Mutations in a nanobody designed against RelE

The target was the addiction module toxin RelE from Phyllobacterium zundukense.

Target sequence: MKQLKFLGDSIKRLRDFPAFARQDAGYQLDKVQRGEEPDDYKPMPSISRGVAEIRIWDDSGTYRLIYTAKMPDAVCVLSVFQKKTQTTRAQEIRLA

Starting nanobody, numbered sequentially like the target: EVQLVESGGGLVQAGGSLRLSCVASGITISESVLAWYRQPPGNERDWVATIYRDETDYADSVKGRFTVSRDNAKNTLYLQMNSLEPEDTATYYCWDLFNNIWGQGTLVTVSS

Folding the sequences together gives this model.
């Protein structure tokens, strides 16, 4: 099982999600730590090889977790945010 | 301070049942992602089950035999283990994902 590491303010942002979205996000990260794939994700090679985006759907909106599991002993959560539109903002991608 | 305390382990005959408890303090388990893991003697820690809200997920090796539940009023996570086999012998741990906190573990020994 890989260790979960939250970079920057990502853990604080994740804790601010509505309870349903936060728990769903945590469950998806638990799967990744075990070497499984999230239920709904998109590879993000434009950021870097081995980086992907977990997609979380909630009544309050859509949430994204940018992460990498390319390291043998860690899963790093690089960025966490709510999507304001269907398109990912360039600023959020650069912060990842 | 977040703490998780497991209990309910012991010696049981193959085919028997046990219920493990994990009492949490410092977190609200209904708003967290909690999991059961187990470490067989001399082996790595293996995933058993995860609960989030009203959803549960189980390792293939325990599906249909183990059930995770919560009592939100007591802030306690349960693992009901039925049809136990010698291969289920391990120290069982409760884990909280967001704080990365493990309990001390409770030993389950299943004899033939």

All structures and effects were predicted by computation, and none was measured in the laboratory.

1. The first mutant combined E55K and L97F, and predicted binding was greatly improved. In CDR3, L97 had rested against target L4, G26 and D30. The phenylalanine kept these contacts and reached L29, probably filling the partly nonpolar patch more completely. Neither residue at CDR2 position 55 engaged the target steadily, and some polar contacts were lost elsewhere. The two mutations were not separated, and both passed into the new parent.

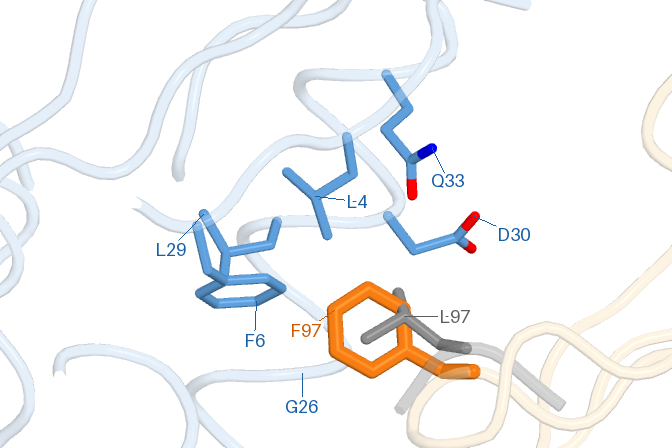
L97F beside target L4, G26, L29 and D30, with the old side chain in gray, the new one in orange and target residues in blue. Each close-up shows one of several predicted models, with close polar atoms joined by dashes; the discussion ignores those that don't recur across predictions.

2. Y52F with F98L was predicted to weaken binding severely. In the parent, Y52 of CDR2 lay against target Q23, D24 and Y27, while F98 of CDR3 touched target L14 and R22. The mutant lacked a hydroxyl at one site and an aromatic ring at the other, but it could not be placed reliably on the target, so neither loss could be singled out.

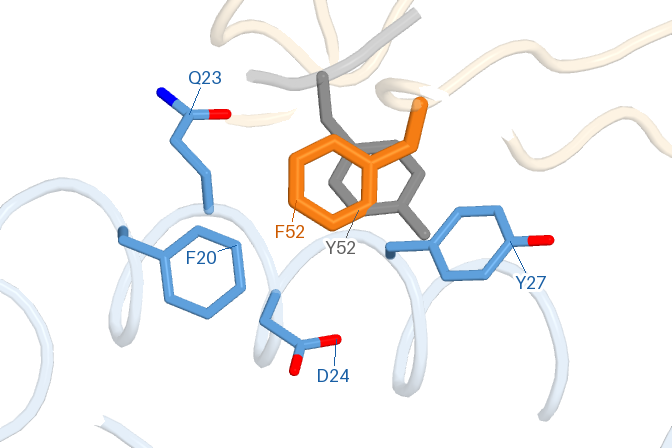
Y52F with target F20, Q23, D24 and Y27.

3. Y52D and F97N together were predicted to be very harmful. Small polar groups replaced two rings that had covered the target helix around Y27 and G26, and no dependable binding geometry emerged. Lost packing was a plausible cause, as was a carboxylate introduced near target D24.

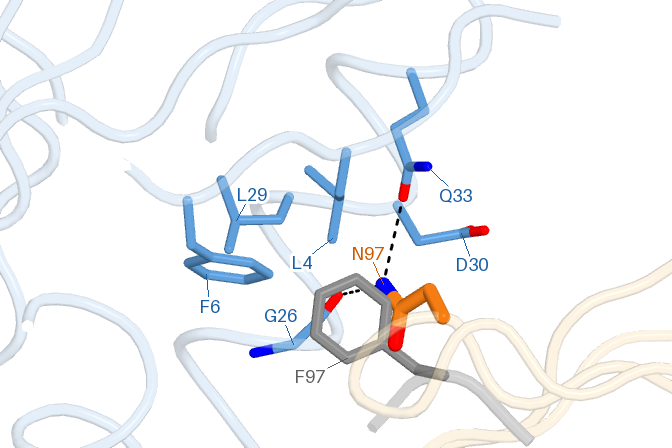
F97N with target L4, G26, L29 and D30.

4. The single CDR3 mutation N100Q was predicted to strengthen binding greatly. The asparagine had made no lasting contact, whereas glutamine packed against target L4 and hydrogen-bonded to target Q33. One extra methylene apparently brought the amide within reach. Binder W95 also gained contact with target M1 and a hydrogen bond to D30, although binder F98 lost its backbone bond to target R15. This mutant became the parent for what followed.

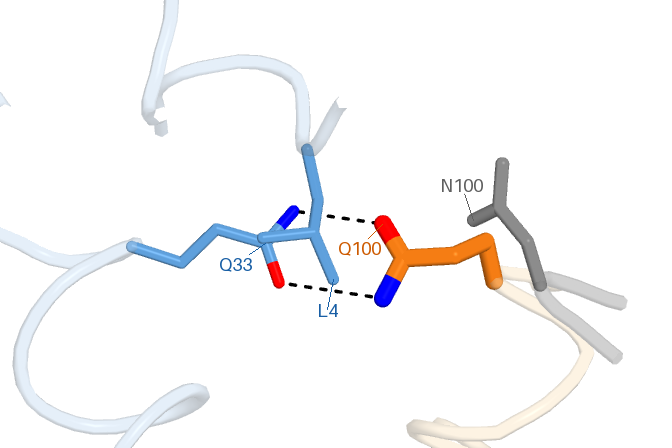
N100Q with target L4 and Q33.

5. With S30T and V33L in CDR1, predicted binding was sharply reduced. V33 had fitted against target Q23, G26 and Y27. Leucine kept only the last two, and binder R53 also lost its packing on target Q23. New backbone hydrogen bonds, from T30 to target Q23 and from binder E31 to target R22, did not compensate. Leucine's longer shape may have suited the site poorly.

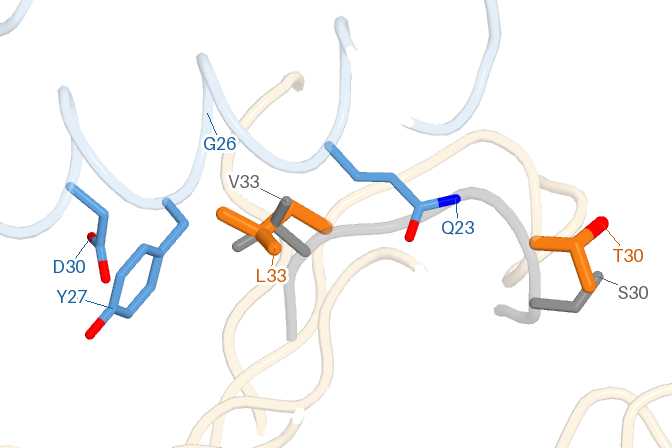
V33L and S30T with target Q23, G26, Y27 and D30.

6. R53V with W95F was predicted to be harmful. Valine in CDR2 retained the arginine's contacts with target F20 and Q23, but not its packing and salt bridge with D24. Phenylalanine in CDR3 still touched target M1, but lacked the indole NH needed to bond to D30. Each mutation thus deprived a target aspartate of a partner, and either could have caused the decline.

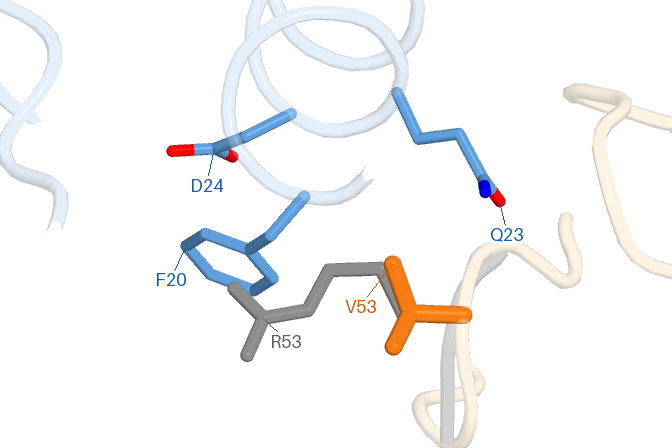
R53V with target F20, Q23 and D24.

7. Predicted binding was also reduced by R53N with F98H. Asparagine hydrogen-bonded to target Q23, D24 and the F20 backbone, though it could not replace the salt bridge. Where F98 had covered target L14, R22, Q23 and G26, the more polar histidine only grazed R22. The added hydrogen bonds seemed insufficient to offset the lost charge and packing.

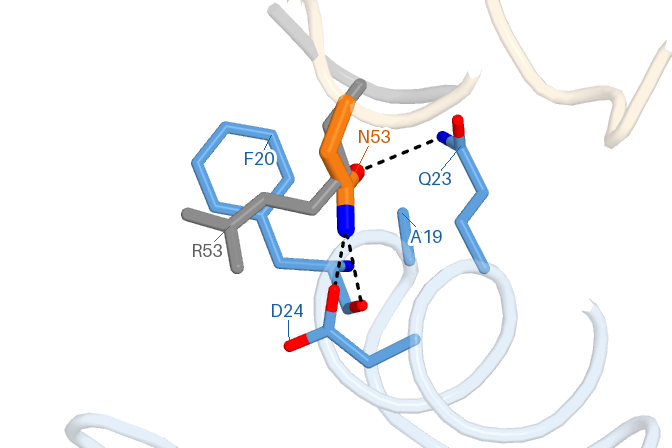
R53N with target A19, F20, Q23 and D24.

8. E31Q with D57E left predicted binding essentially unchanged. Both glutamate and glutamine at CDR1 position 31 merely brushed target R22 and Q23. In CDR2, E57 kept the aspartate's packing against target Y27 without its hydrogen bond, suggesting that this bond mattered little. The parent was retained.

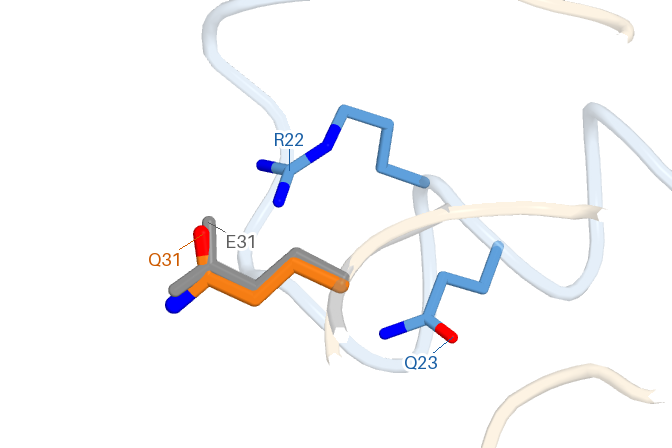
E31Q with target R22 and Q23.

9. Y52T with Q100D was predicted to weaken binding greatly. Threonine kept only target Y27 among the tyrosine's three partners, and the short aspartate, like the earlier asparagine, failed to hold target L4 or Q33. Binder R53 lost its salt bridge to target D24, and binder K55 formed one instead. This and other new contacts apparently could not make up for the two shortened side chains.

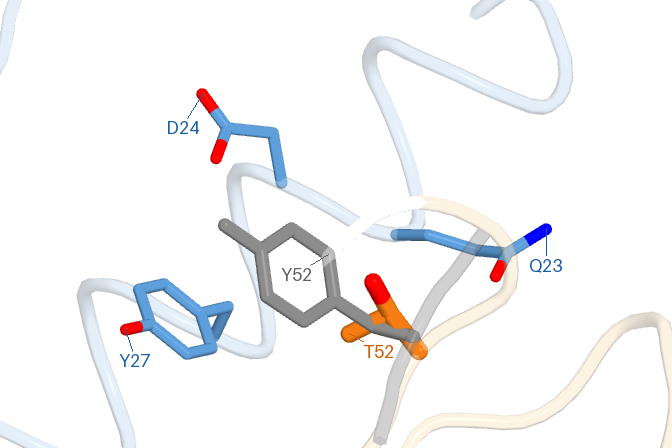
Y52T with target Q23, D24 and Y27.

10. V33A alone was predicted to be very harmful. Alanine touched target G26 but no longer reached Q23 or Y27, and binder R53 again lost its packing on target Q23. Two hydrogen bonds appeared elsewhere without rescuing the mutant. Because glycine has no side chain, the helix probably offered a shallow hollow at G26 that valine filled and alanine could not.

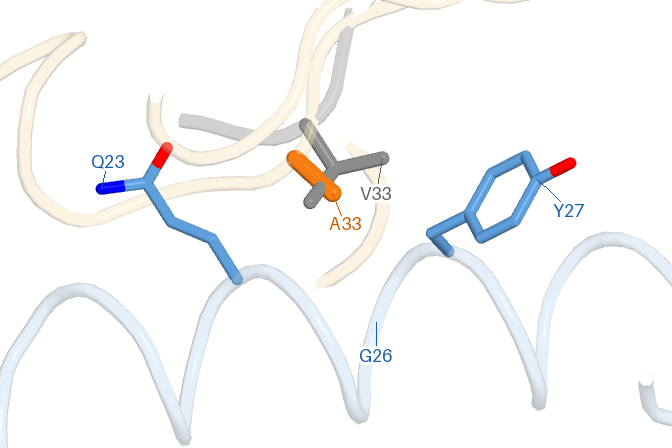
V33A with target Q23, G26 and Y27.

11. For V33Q with F97D, predicted binding was much reduced. The binder's new glutamine preserved all three of valine's contacts, though with a more polar group. D97 gave up target L4, G26 and L29 and sat close to target D30, where like charges would be expected to repel. Binder Q100 also lost its hydrogen bond to target Q33. The contacts pointed mainly to position 97, without clearing V33Q.

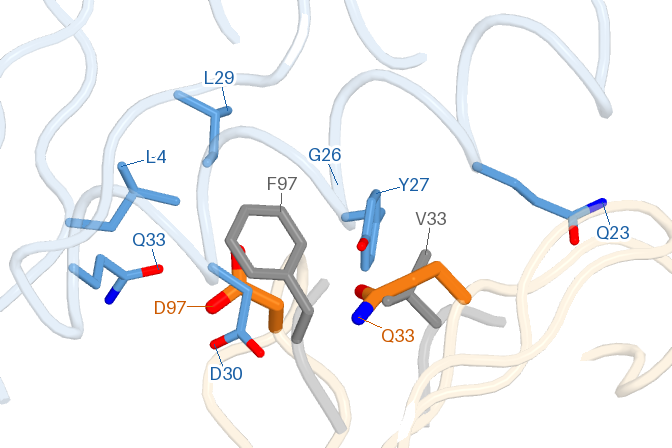
F97D and V33Q with target L4, Q23, G26, Y27, L29 and D30.

12. S32T with F97H was predicted to weaken binding. CDR1 position 32 made only glancing contact with target Q23 before and after. Histidine kept a ring against target G26, L29 and D30 and hydrogen-bonded to D30, but lost L4. Meanwhile, binder Y37 switched its hydrogen bond from target D30 to R34, and binder F98 lost target L14. A polar ring seemed an incomplete substitute for phenylalanine.

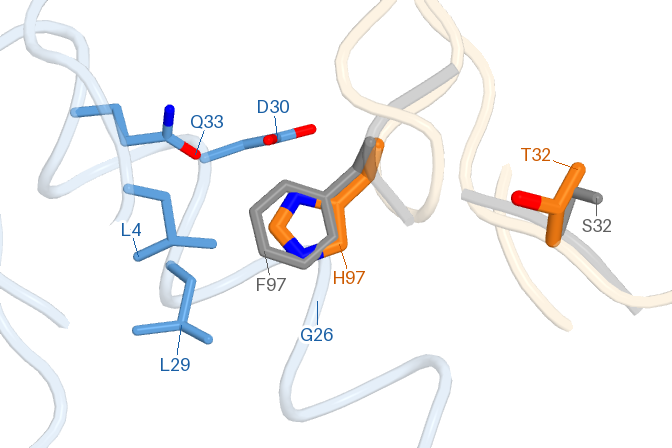
F97H and S32T with target L4, G26, L29 and D30.

13. The CDR2 pair T50R and D57P was predicted to be highly harmful. Both original residues had lain against target Y27, and the mutant had no trustworthy modelled arrangement. Arginine might have crowded the site, or proline might have distorted the backbone, but no contacts were available to decide.

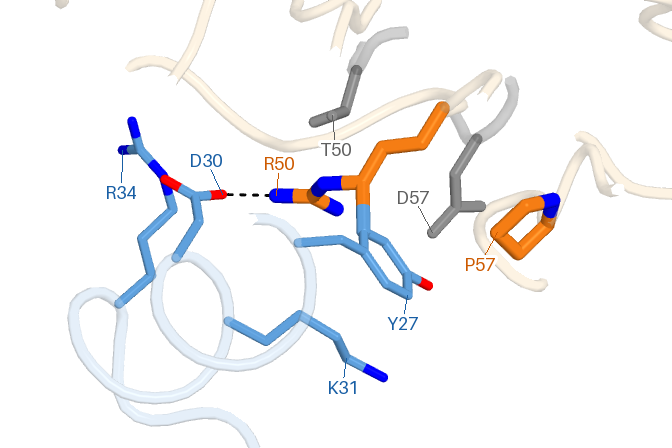
T50R and D57P with target Y27, D30, K31 and R34.

14. Combining V33L and F97H greatly reduced predicted binding. L33 touched only target G26, having lost Q23 and Y27. H97 hydrogen-bonded to target Q33 but missed L4 and L29. The outcome was poorer than when F97H accompanied S32T, consistent with a further cost from leucine at position 33.

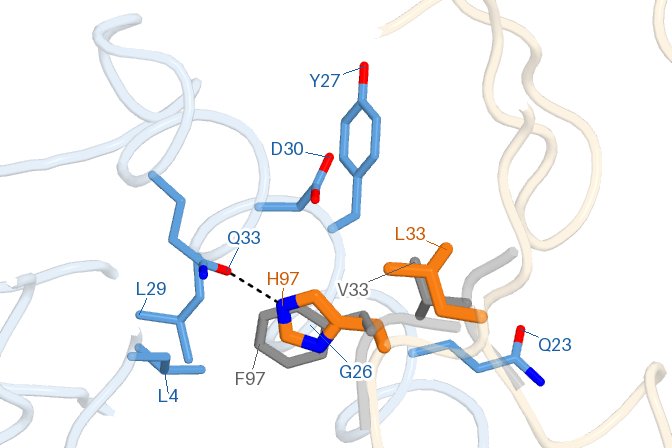
F97H and V33L with target L4, Q23, G26, Y27, L29 and D30.

15. Y52V with F97K was predicted to weaken binding markedly. Valine lost the tyrosine's contact with target D24. Lysine formed a salt bridge with target D30 and a hydrogen bond to target Q33, but lost L29. The nanobody also shifted, and framework Y37 came away from target M1, D30 and R34. Pairing the charge of D30 was evidently not enough in this combination.

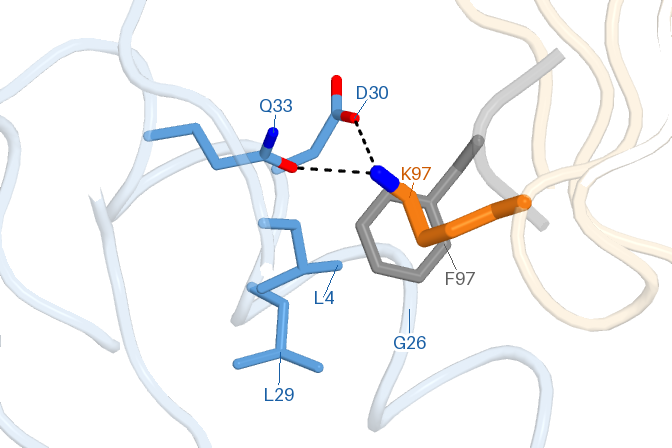
F97K with target L4, G26, L29, D30 and Q33.

16. With S30Y and F97N, predicted binding was greatly reduced. Serine had only skimmed target Q23, and tyrosine found no stable partner. Of phenylalanine's four contacts, asparagine kept just target G26. The nanobody moved, separating binder V33 from target G26 and binder Y37 from target D30 and R34. This suggested that the ring at 97 helped to seat its neighbours.

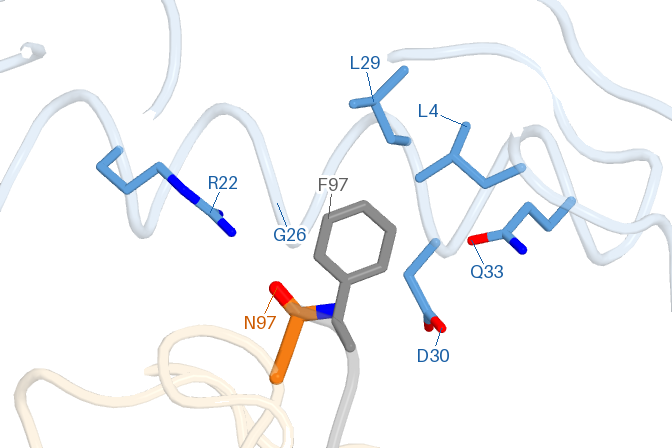
F97N with target L4, G26, L29 and D30.

The best design was mutant 4, which carried E55K, L97F and N100Q. Its interface was modelled with confidence, and its predicted binding was greatly improved over the start.

Final sequence: EVQLVESGGGLVQAGGSLRLSCVASGITISESVLAWYRQPPGNERDWVATIYRDKTDYADSVKGRFTVSRDNAKNTLYLQMNSLEPEDTATYYCWDFFNQIWGQGTLVTVSS

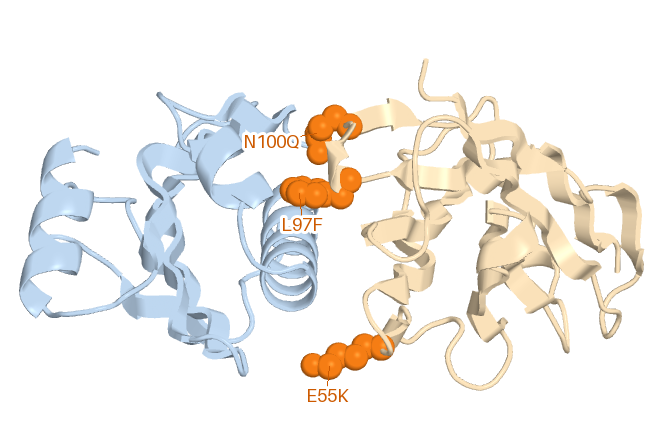
The final complex, with the target in pale blue, the binder in pale orange and the side chains that differ from the start as orange spheres.

The predictions favored close packing along the target helix from F20 to R34. The clearest preferences, each tested singly, were for valine over alanine at binder position 33, against target Q23, G26 and Y27, and for glutamine over asparagine at 100, reaching target L4 and Q33. Paired mutations supported a large nonpolar ring at 97, over target L4, G26 and L29, along with tyrosine at 52 and phenylalanine at 98. They also favored keeping polar partners for the target's aspartates: binder R53 for D24, and binder W95, alongside Y37, for D30. Conservative changes at binder positions 31 and 57 were predicted to be harmless.

The predictions argued against polar or charged residues at 97, smaller side chains at 52, and either shrinking or lengthening V33. Above all, they disfavored trading a well-fitted nonpolar contact for an extra hydrogen bond or salt bridge.